Biochemist: Which surface does this minibinder cover on its target, a cytoplasmic protein from Slackia?

The target is: MFSRFLESEHQARKDAVDQMVLDTHSRCIRNREALQHVDRCGCFYCLAIFDPQEIEEWIEDEGGDTALCPRCEIDSVLPESDEYPLTKDFLRRMYDHWF

The 94-residue starting binder is: QAKSLEKLANFIAVVRERMAELEASPDRESERNLFRYERLLEAEEVIAEHMGISLDEFRRIQALSKDEIEAELAKREYSAAEALKEAREFMRPV

Computed backbone of the complex, before any changes:
């Protein structure tokens, strides 16, 4: 009886995580302003979590600057946010989807 | 140019690590992992072209320690910043 209910709840939670991974991608572009206001950020290519002050190079573009990871040089840096967990597990999910 | 060489050496080391992970993966021949590997290979080829060296010589350099990679990158005349810029295009999240 609860099998269908538990399966439905499991699928809904999976769908929400999948949507969060999709929604979070935009946070790795044009993120210079956001990175100035947080204490932590993470790269979803090399999975490092670090202080935004370590960022030394930016891609300059119309509409804003995008951070390059100081460890791997890839433009996959996410600022800390209440909208997603900044954890190695979440960064790995981002890696698995986008890379 | 010295800072750019350090960054290029960091990038080359990351590419090596990711290629090694894919080569060791039991799913290395899946369509997705073949695509990932091809993008890494293209990034290596672009850097080698900027340096004016063969891919075989690039792979020899890539297998060295990071400090030794940086020293080898410094022996040739080219723009490390442009090499990194062009190679990075193959590594963008899709």
């Amino acid at each position: 009886m609860f099998s269908r209910f538990l399966e439905s709840e499991h699928q809904a939670r999976k769908d929400a995580v999948d949507q969060m991974v999709l929604d979070t991608h935009s946070r790795c572009i044009r993120n210079r302003e956001a990175l100035q206001h947080v204490d932590r950020c993470g790269c979803f290519y090399c999975l490092a979590i670090f202080d935004p002050q370590e960022i030394e190079e930016w891609i300059e573009d119309e509409g804003g600057d995008t951070a390059l990871c100081p460890r791997c040089e890839i433009d996959s840096v996410l600022p800390e946010s209440d909208e997603y967990p900044l954890t190695k597990d979440f960064l790995r999910r981002m890696y698995d989807h986008w890379f | 140019q010295a800072k750019s060489l350090e960054k290029l050496a960091n990038f080359i080391a990351v590419v090596r690590e990711r290629m090694a992970e894919l080569e060791a993966s039991p799913d290395r021949e899946s369509e997705r992992n073949l695509f990932r590997y091809e993008r890494l290979l293209e990034a290596e080829e672009v850097i080698a072209e900027h340096m004016g060296i063969s891919l075989d010589e690039f792979r020899r350099i890539q297998a060295l320690s990071k400090d030794e990679i940086e020293a080898e990158l410094a022996k040739r005349e080219y723009s490390a910043a442009e090499a990194l810029k062009e190679a990075r295009e193959f590594m963008r999240p899709v």

Structural biologist: It covers aromatic and aliphatic target residues, including F44, Y45, I74 and F99, along with the acidic E56, E57, E73 and D75. However plausible they seem, the structures and binding effects here are all computed, not measured.

Biochemist: Each design alters the parent, meaning the best binder so far. Binder K7 forms salt bridges with target E56 and E57 and lies against E73. Is K7Q worth pursuing?

Structural biologist: Not for binding, which is predicted to be about unchanged. Glutamine hydrogen-bonds to target E57 and still touches E73, so the charge seems dispensable. The parent stays.

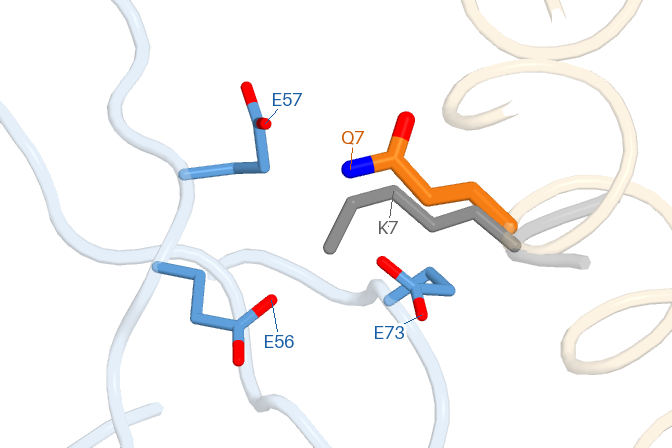
K7Q near target E56, E57 and E73, with the old side chain gray, the new one orange and target residues blue. Each close-up shows one of several predicted models, with close polar atoms joined by dashes; the description keeps to bonds found in a majority of the models.

Biochemist: P93, in the binder's tail, rests on target F44 and F99. Does P93V impair binding?

Structural biologist: No, predicted binding is left intact. Valine keeps both contacts and adds target H25 and S76, suggesting that either small nonpolar residue fits. We keep proline.

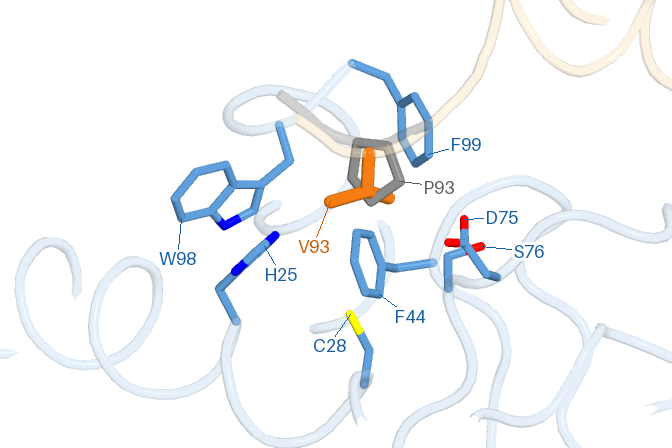
P93V among target residues including H25, F44, S76 and F99.

Biochemist: Its neighbour, binder R92, pairs with target D75. What happens with R92P?

Structural biologist: Predicted binding weakens, so arginine stays. The variant cannot be placed reliably, but proline lacks the charge and restricts the backbone, and either could matter.

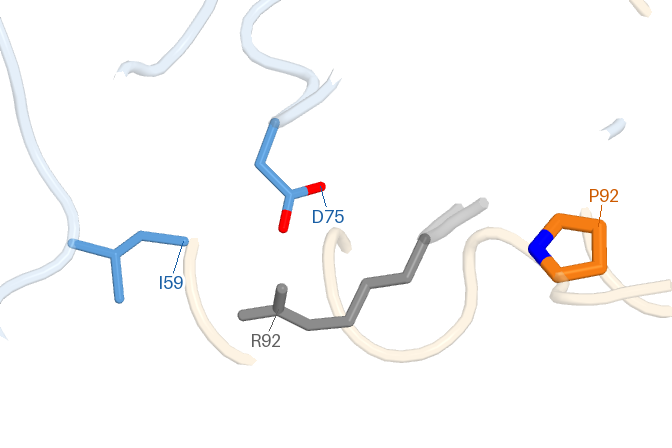
R92P laid onto the parent's pose, near target I59 and D75.

Biochemist: S79, in a binder loop, has no lasting target contact. Can S79D be regarded as beneficial?

Structural biologist: No, it is predicted to be inconsequential, and is not kept. Aspartate finds no partner either, which probably explains that.

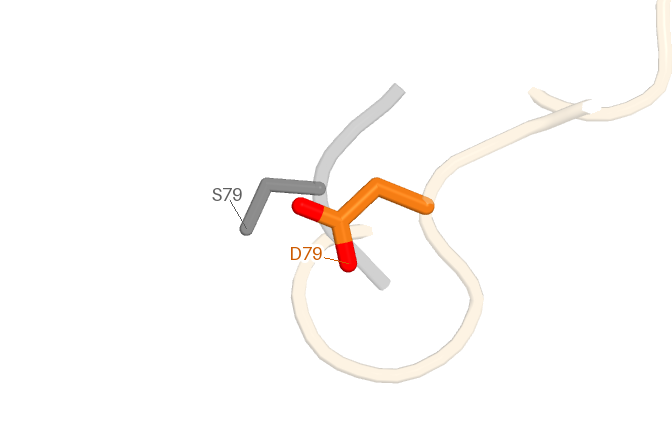
S79D, with no target residue close enough to draw.

Biochemist: E17 and M19, on binder helix 1, also lack steady partners. Is E17D with M19K worth pursuing?

Structural biologist: Not for binding; the prediction is much the same, so the parent stands. Neither new side chain engages the target.

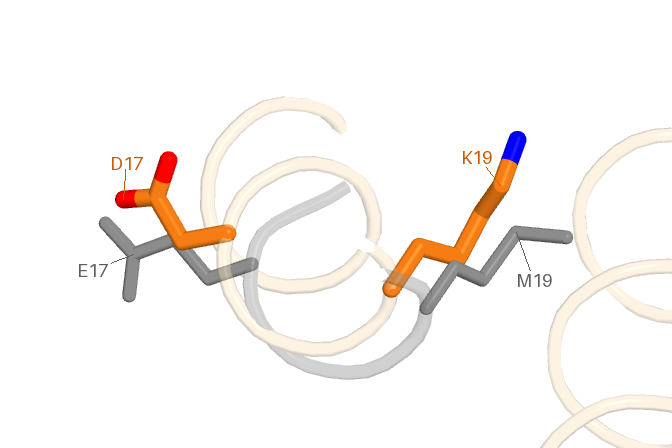
E17D and M19K, with no target residue in range.

Biochemist: R36, on binder helix 2, hydrogen-bonds to the target backbone at D96 and F99 and leans on F99. Does R36N impair binding?

Structural biologist: No, it improves predicted binding and becomes the parent. Asparagine keeps the F99 backbone bond. Binder R18 now bonds to that backbone too, binder E21 to target Y95, and binder R92 to target D61. Binder K3 and K7 lose target E56, and binder F11 leaves target I74. The shorter side chain may let the binder settle closer to the target's C-terminal end.

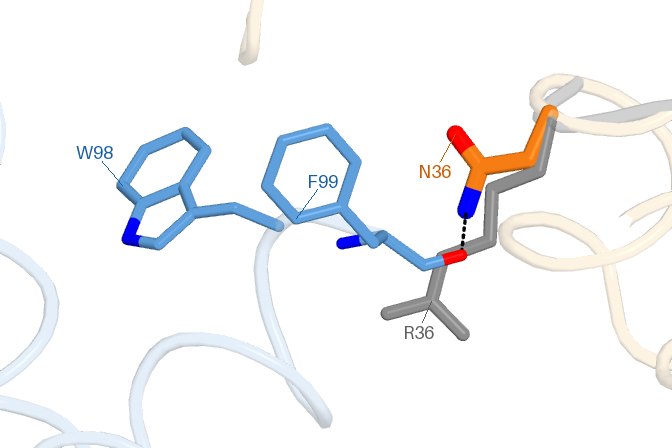
R36N near target W98 and F99, with the old binder laid onto the new pose.

Biochemist: Neither L34 on binder helix 2 nor E77 in a binder loop holds the target. What happens if we go with L34Q and E77S?

Structural biologist: Binding is expected to weaken, so both are dropped. No dependable pose emerges to explain it, and I cannot separate their effects.

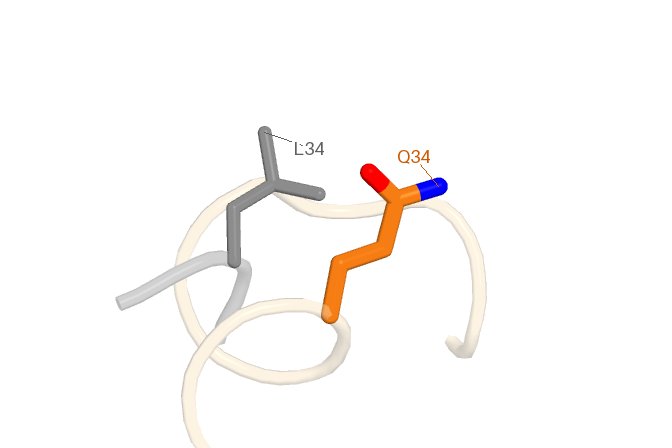
L34Q, with no target residue near enough to show.

Biochemist: E21, on binder helix 1, now hydrogen-bonds to target Y95. Can E21G be considered beneficial?

Structural biologist: No, it is predicted to be detrimental. Glycine makes no stable contact, and it may also loosen the helix.

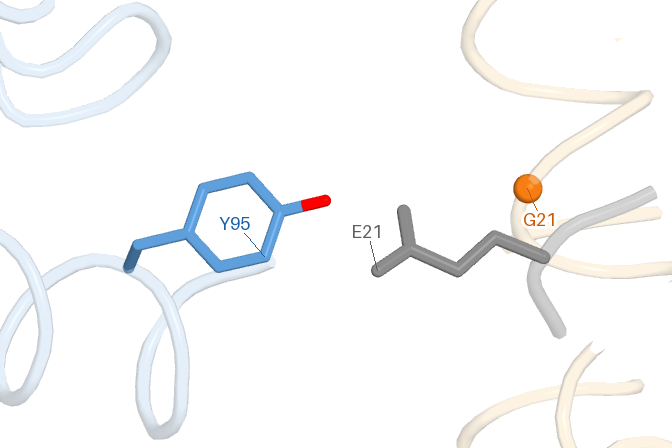
E21G beside target Y95.

Biochemist: Is E21H, replacing that same partner of target Y95, worth pursuing?

Structural biologist: No, it is predicted to bind worse. Histidine also fails to engage the target, so losing glutamate's interaction is a likelier shared cause than glycine's flexibility. E21 stays.

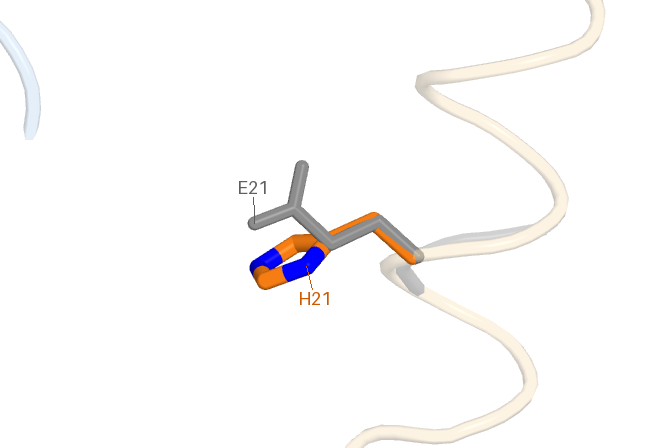
E21H, with the old binder laid onto the new pose and no target residue in range.

Biochemist: R18, on binder helix 1, lies against target Y95 and F99, hydrogen-bonding to the former and to the latter's backbone. Does R18L impair binding?

Structural biologist: Yes, predicted binding is severely impaired, and R18 stays. The new pose is uncertain, but leucine has neither arginine's reach nor its hydrogen-bond donors, which this aromatic patch probably needs.

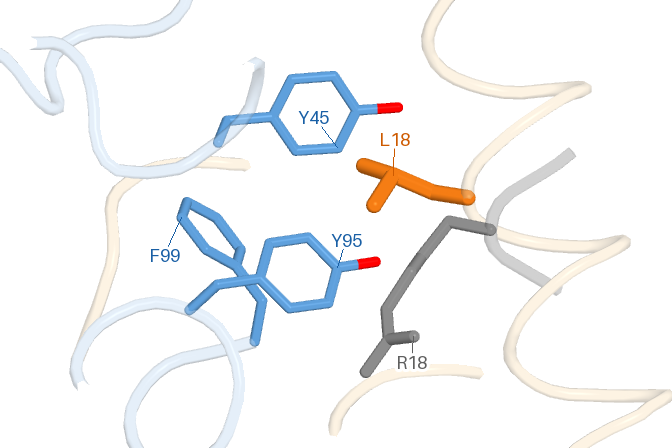
R18L with target Y45, Y95 and F99.

Biochemist: In this parent, binder K7 forms salt bridges with target E57 and E73. What happens with K7S?

Structural biologist: Nothing really; predicted binding is roughly unchanged, and lysine stays. Serine only grazes those acids, and binder M91 leaves target I74. Binder K3 picks up target E57 and binder N10 bonds to the target's C72 backbone, perhaps compensating.

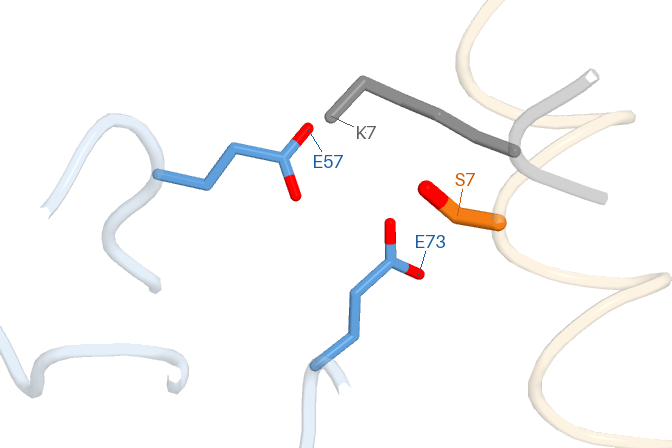
K7S near target E57 and E73.

Biochemist: Further along helix 1 from K7 and its acid partners, binder V14 touches target Y45. Is K7R with V14T beneficial?

Structural biologist: No, the pair is predicted to be detrimental and is set aside. Arginine touches both acids but bridges only to target E73, while threonine stays on Y45. Binder K3 and F11 gain contacts, so the loss has no obvious cause, and neither substitution alone can be blamed.

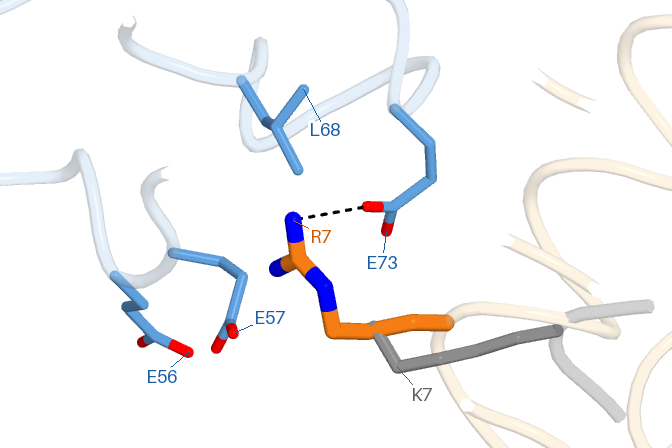
K7R with target E56, E57, L68 and E73.

Biochemist: Binder L22, on helix 1, has no steady partner, while binder R92 pairs with target D61 and D75. Is L22F with R92K worth pursuing?

Structural biologist: No, it is predicted to bind far worse, so the parent stands. There is no trustworthy pose. Lysine may span two carboxylates less well than arginine's broad guanidinium group, but the bulky phenylalanine could also be responsible.

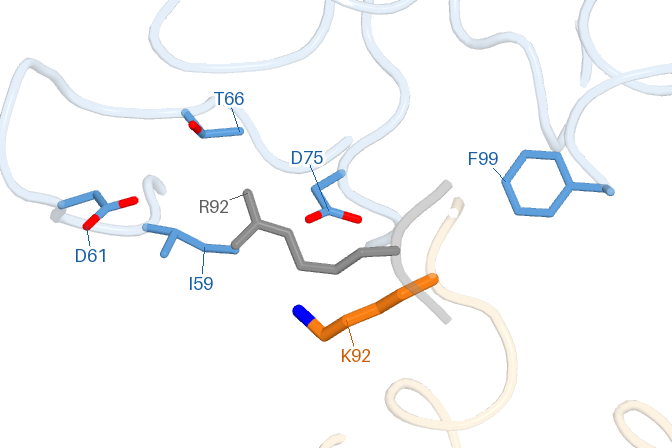
R92K among target residues including D61, D75 and F99.

Biochemist: Binder V14 rests on target Y45, and Q62 on binder helix 3 has no regular contact. Does V14T with Q62M impair binding?

Structural biologist: No, predicted binding improves, and both enter the parent. Threonine, similar to valine in shape, still meets target Y45, and methionine gains no partner. The contacts explain neither the gain nor which substitution supplies it.

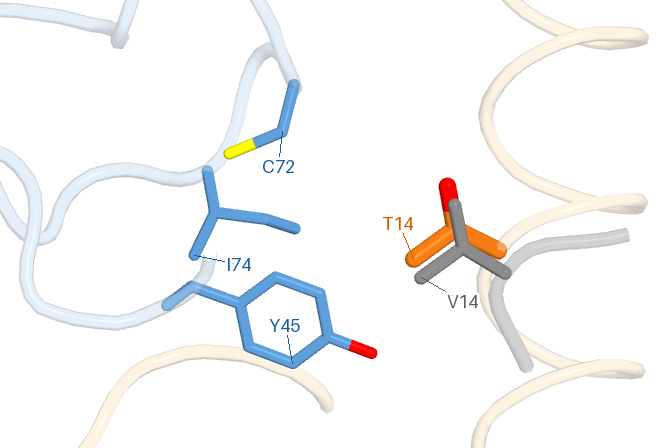
V14T with target Y45, C72 and I74.

Biochemist: Binder K7 still bridges target E57 and E73, and binder E77 remains unengaged. What happens with K7R plus E77S?

Structural biologist: Modelled binding gets much weaker, so neither is kept. Arginine retains only the bridge to target E73, serine has no partner, and binder K3 and F11 again gain contacts. This pair cannot tell us which substitution hurts.

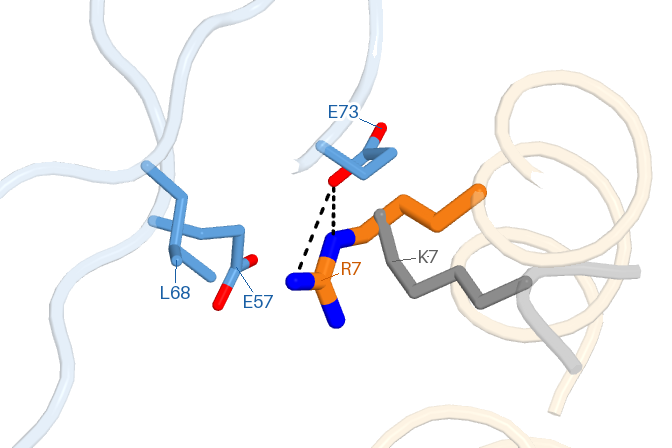
K7R beside target E57, L68 and E73.

Biochemist: Can K7R alone, replacing the lysine between those same acids, be regarded as beneficial?

Structural biologist: No, it is predicted to be strongly detrimental even without E77S. The bridge to target E57 goes, although binder K3 gains target E56 and binder N10 gains target E73. Since glutamine and serine are tolerated in earlier parents, I suspect that arginine's bulky tip fits poorly, rather than that one lost bridge is decisive.

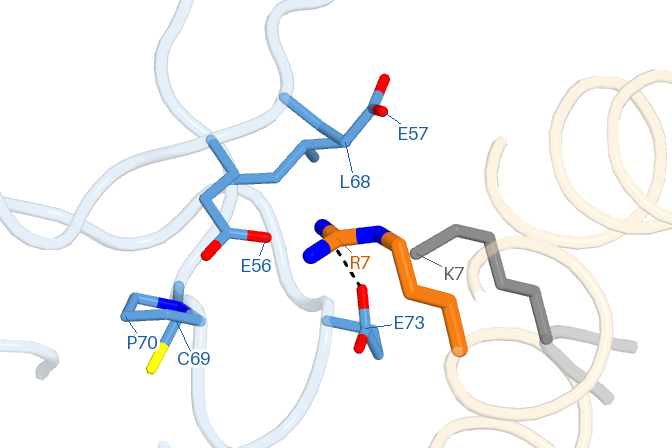
K7R among target residues including E56, E57, L68 and E73.

Biochemist: L41, on binder helix 2, makes no steady target contact. Is L41E worth pursuing together with K7R at that acidic patch?

Structural biologist: No, it is expected to bind worse, and the parent stays. Arginine now bridges to target E57 but not E73, and glutamate finds no partner. Arginine is the likely burden, given its effect alone.

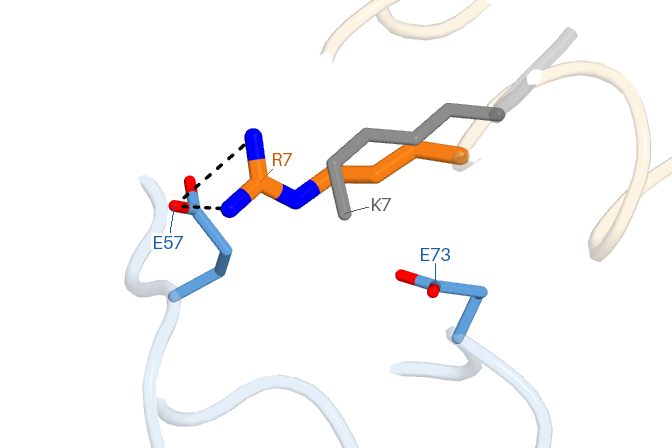
K7R next to target E57 and E73.

Biochemist: The adjacent binder residue, L40, also lacks a lasting target contact. Does L40V impair binding?

Structural biologist: No, it improves predicted binding and is kept. Valine has no steady partner either, but the pose shifts. Binder K3 and K7 regain target E56, and K7 settles against target E73. Binder R18 and E21 lose their hydrogen bonds to target Y95, and R18 its bond to the target's F99 backbone. The smaller, branched side chain may alter how the helices pack, so the effect is probably indirect.

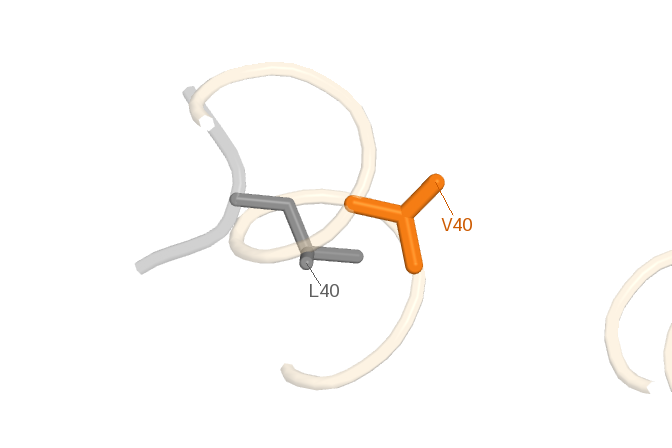
L40V, with no target residue close enough to draw.

Biochemist: Which design is best overall?

Structural biologist: The one carrying V14T, R36N, L40V and Q62M, predicted to bind far better than the start, with a confidently modelled interface: QAKSLEKLANFIATVRERMAELEASPDRESERNLFNYERVLEAEEVIAEHMGISLDEFRRIMALSKDEIEAELAKREYSAAEALKEAREFMRPV

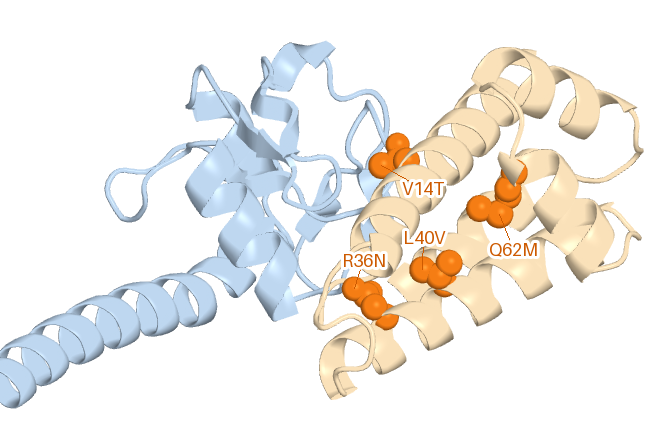
The whole final complex, with the target pale blue, the binder pale orange and side chains that differ from the start as orange spheres.

Biochemist: So what does this target want from a binder?

Structural biologist: The predictions favor arginine at binder position 18, against target Y45 and Y95, and at binder position 92, between target D61 and D75. They favor glutamate at binder 21, which ends up paired with the target's own R92, and a short asparagine at binder 36, bonding to the target's F99 backbone. Binder F11, T14, M91 and P93 cover the patch formed by target F44, Y45, I74 and F99, with valine also acceptable at 93. Away from the contacts, valine is preferred to leucine at binder 40.

Binder position 7 faces acids and accepts lysine, glutamine or serine, but arginine there is best avoided. The predictions also argue against leucine at 18, glycine or histidine at 21, and proline at 92.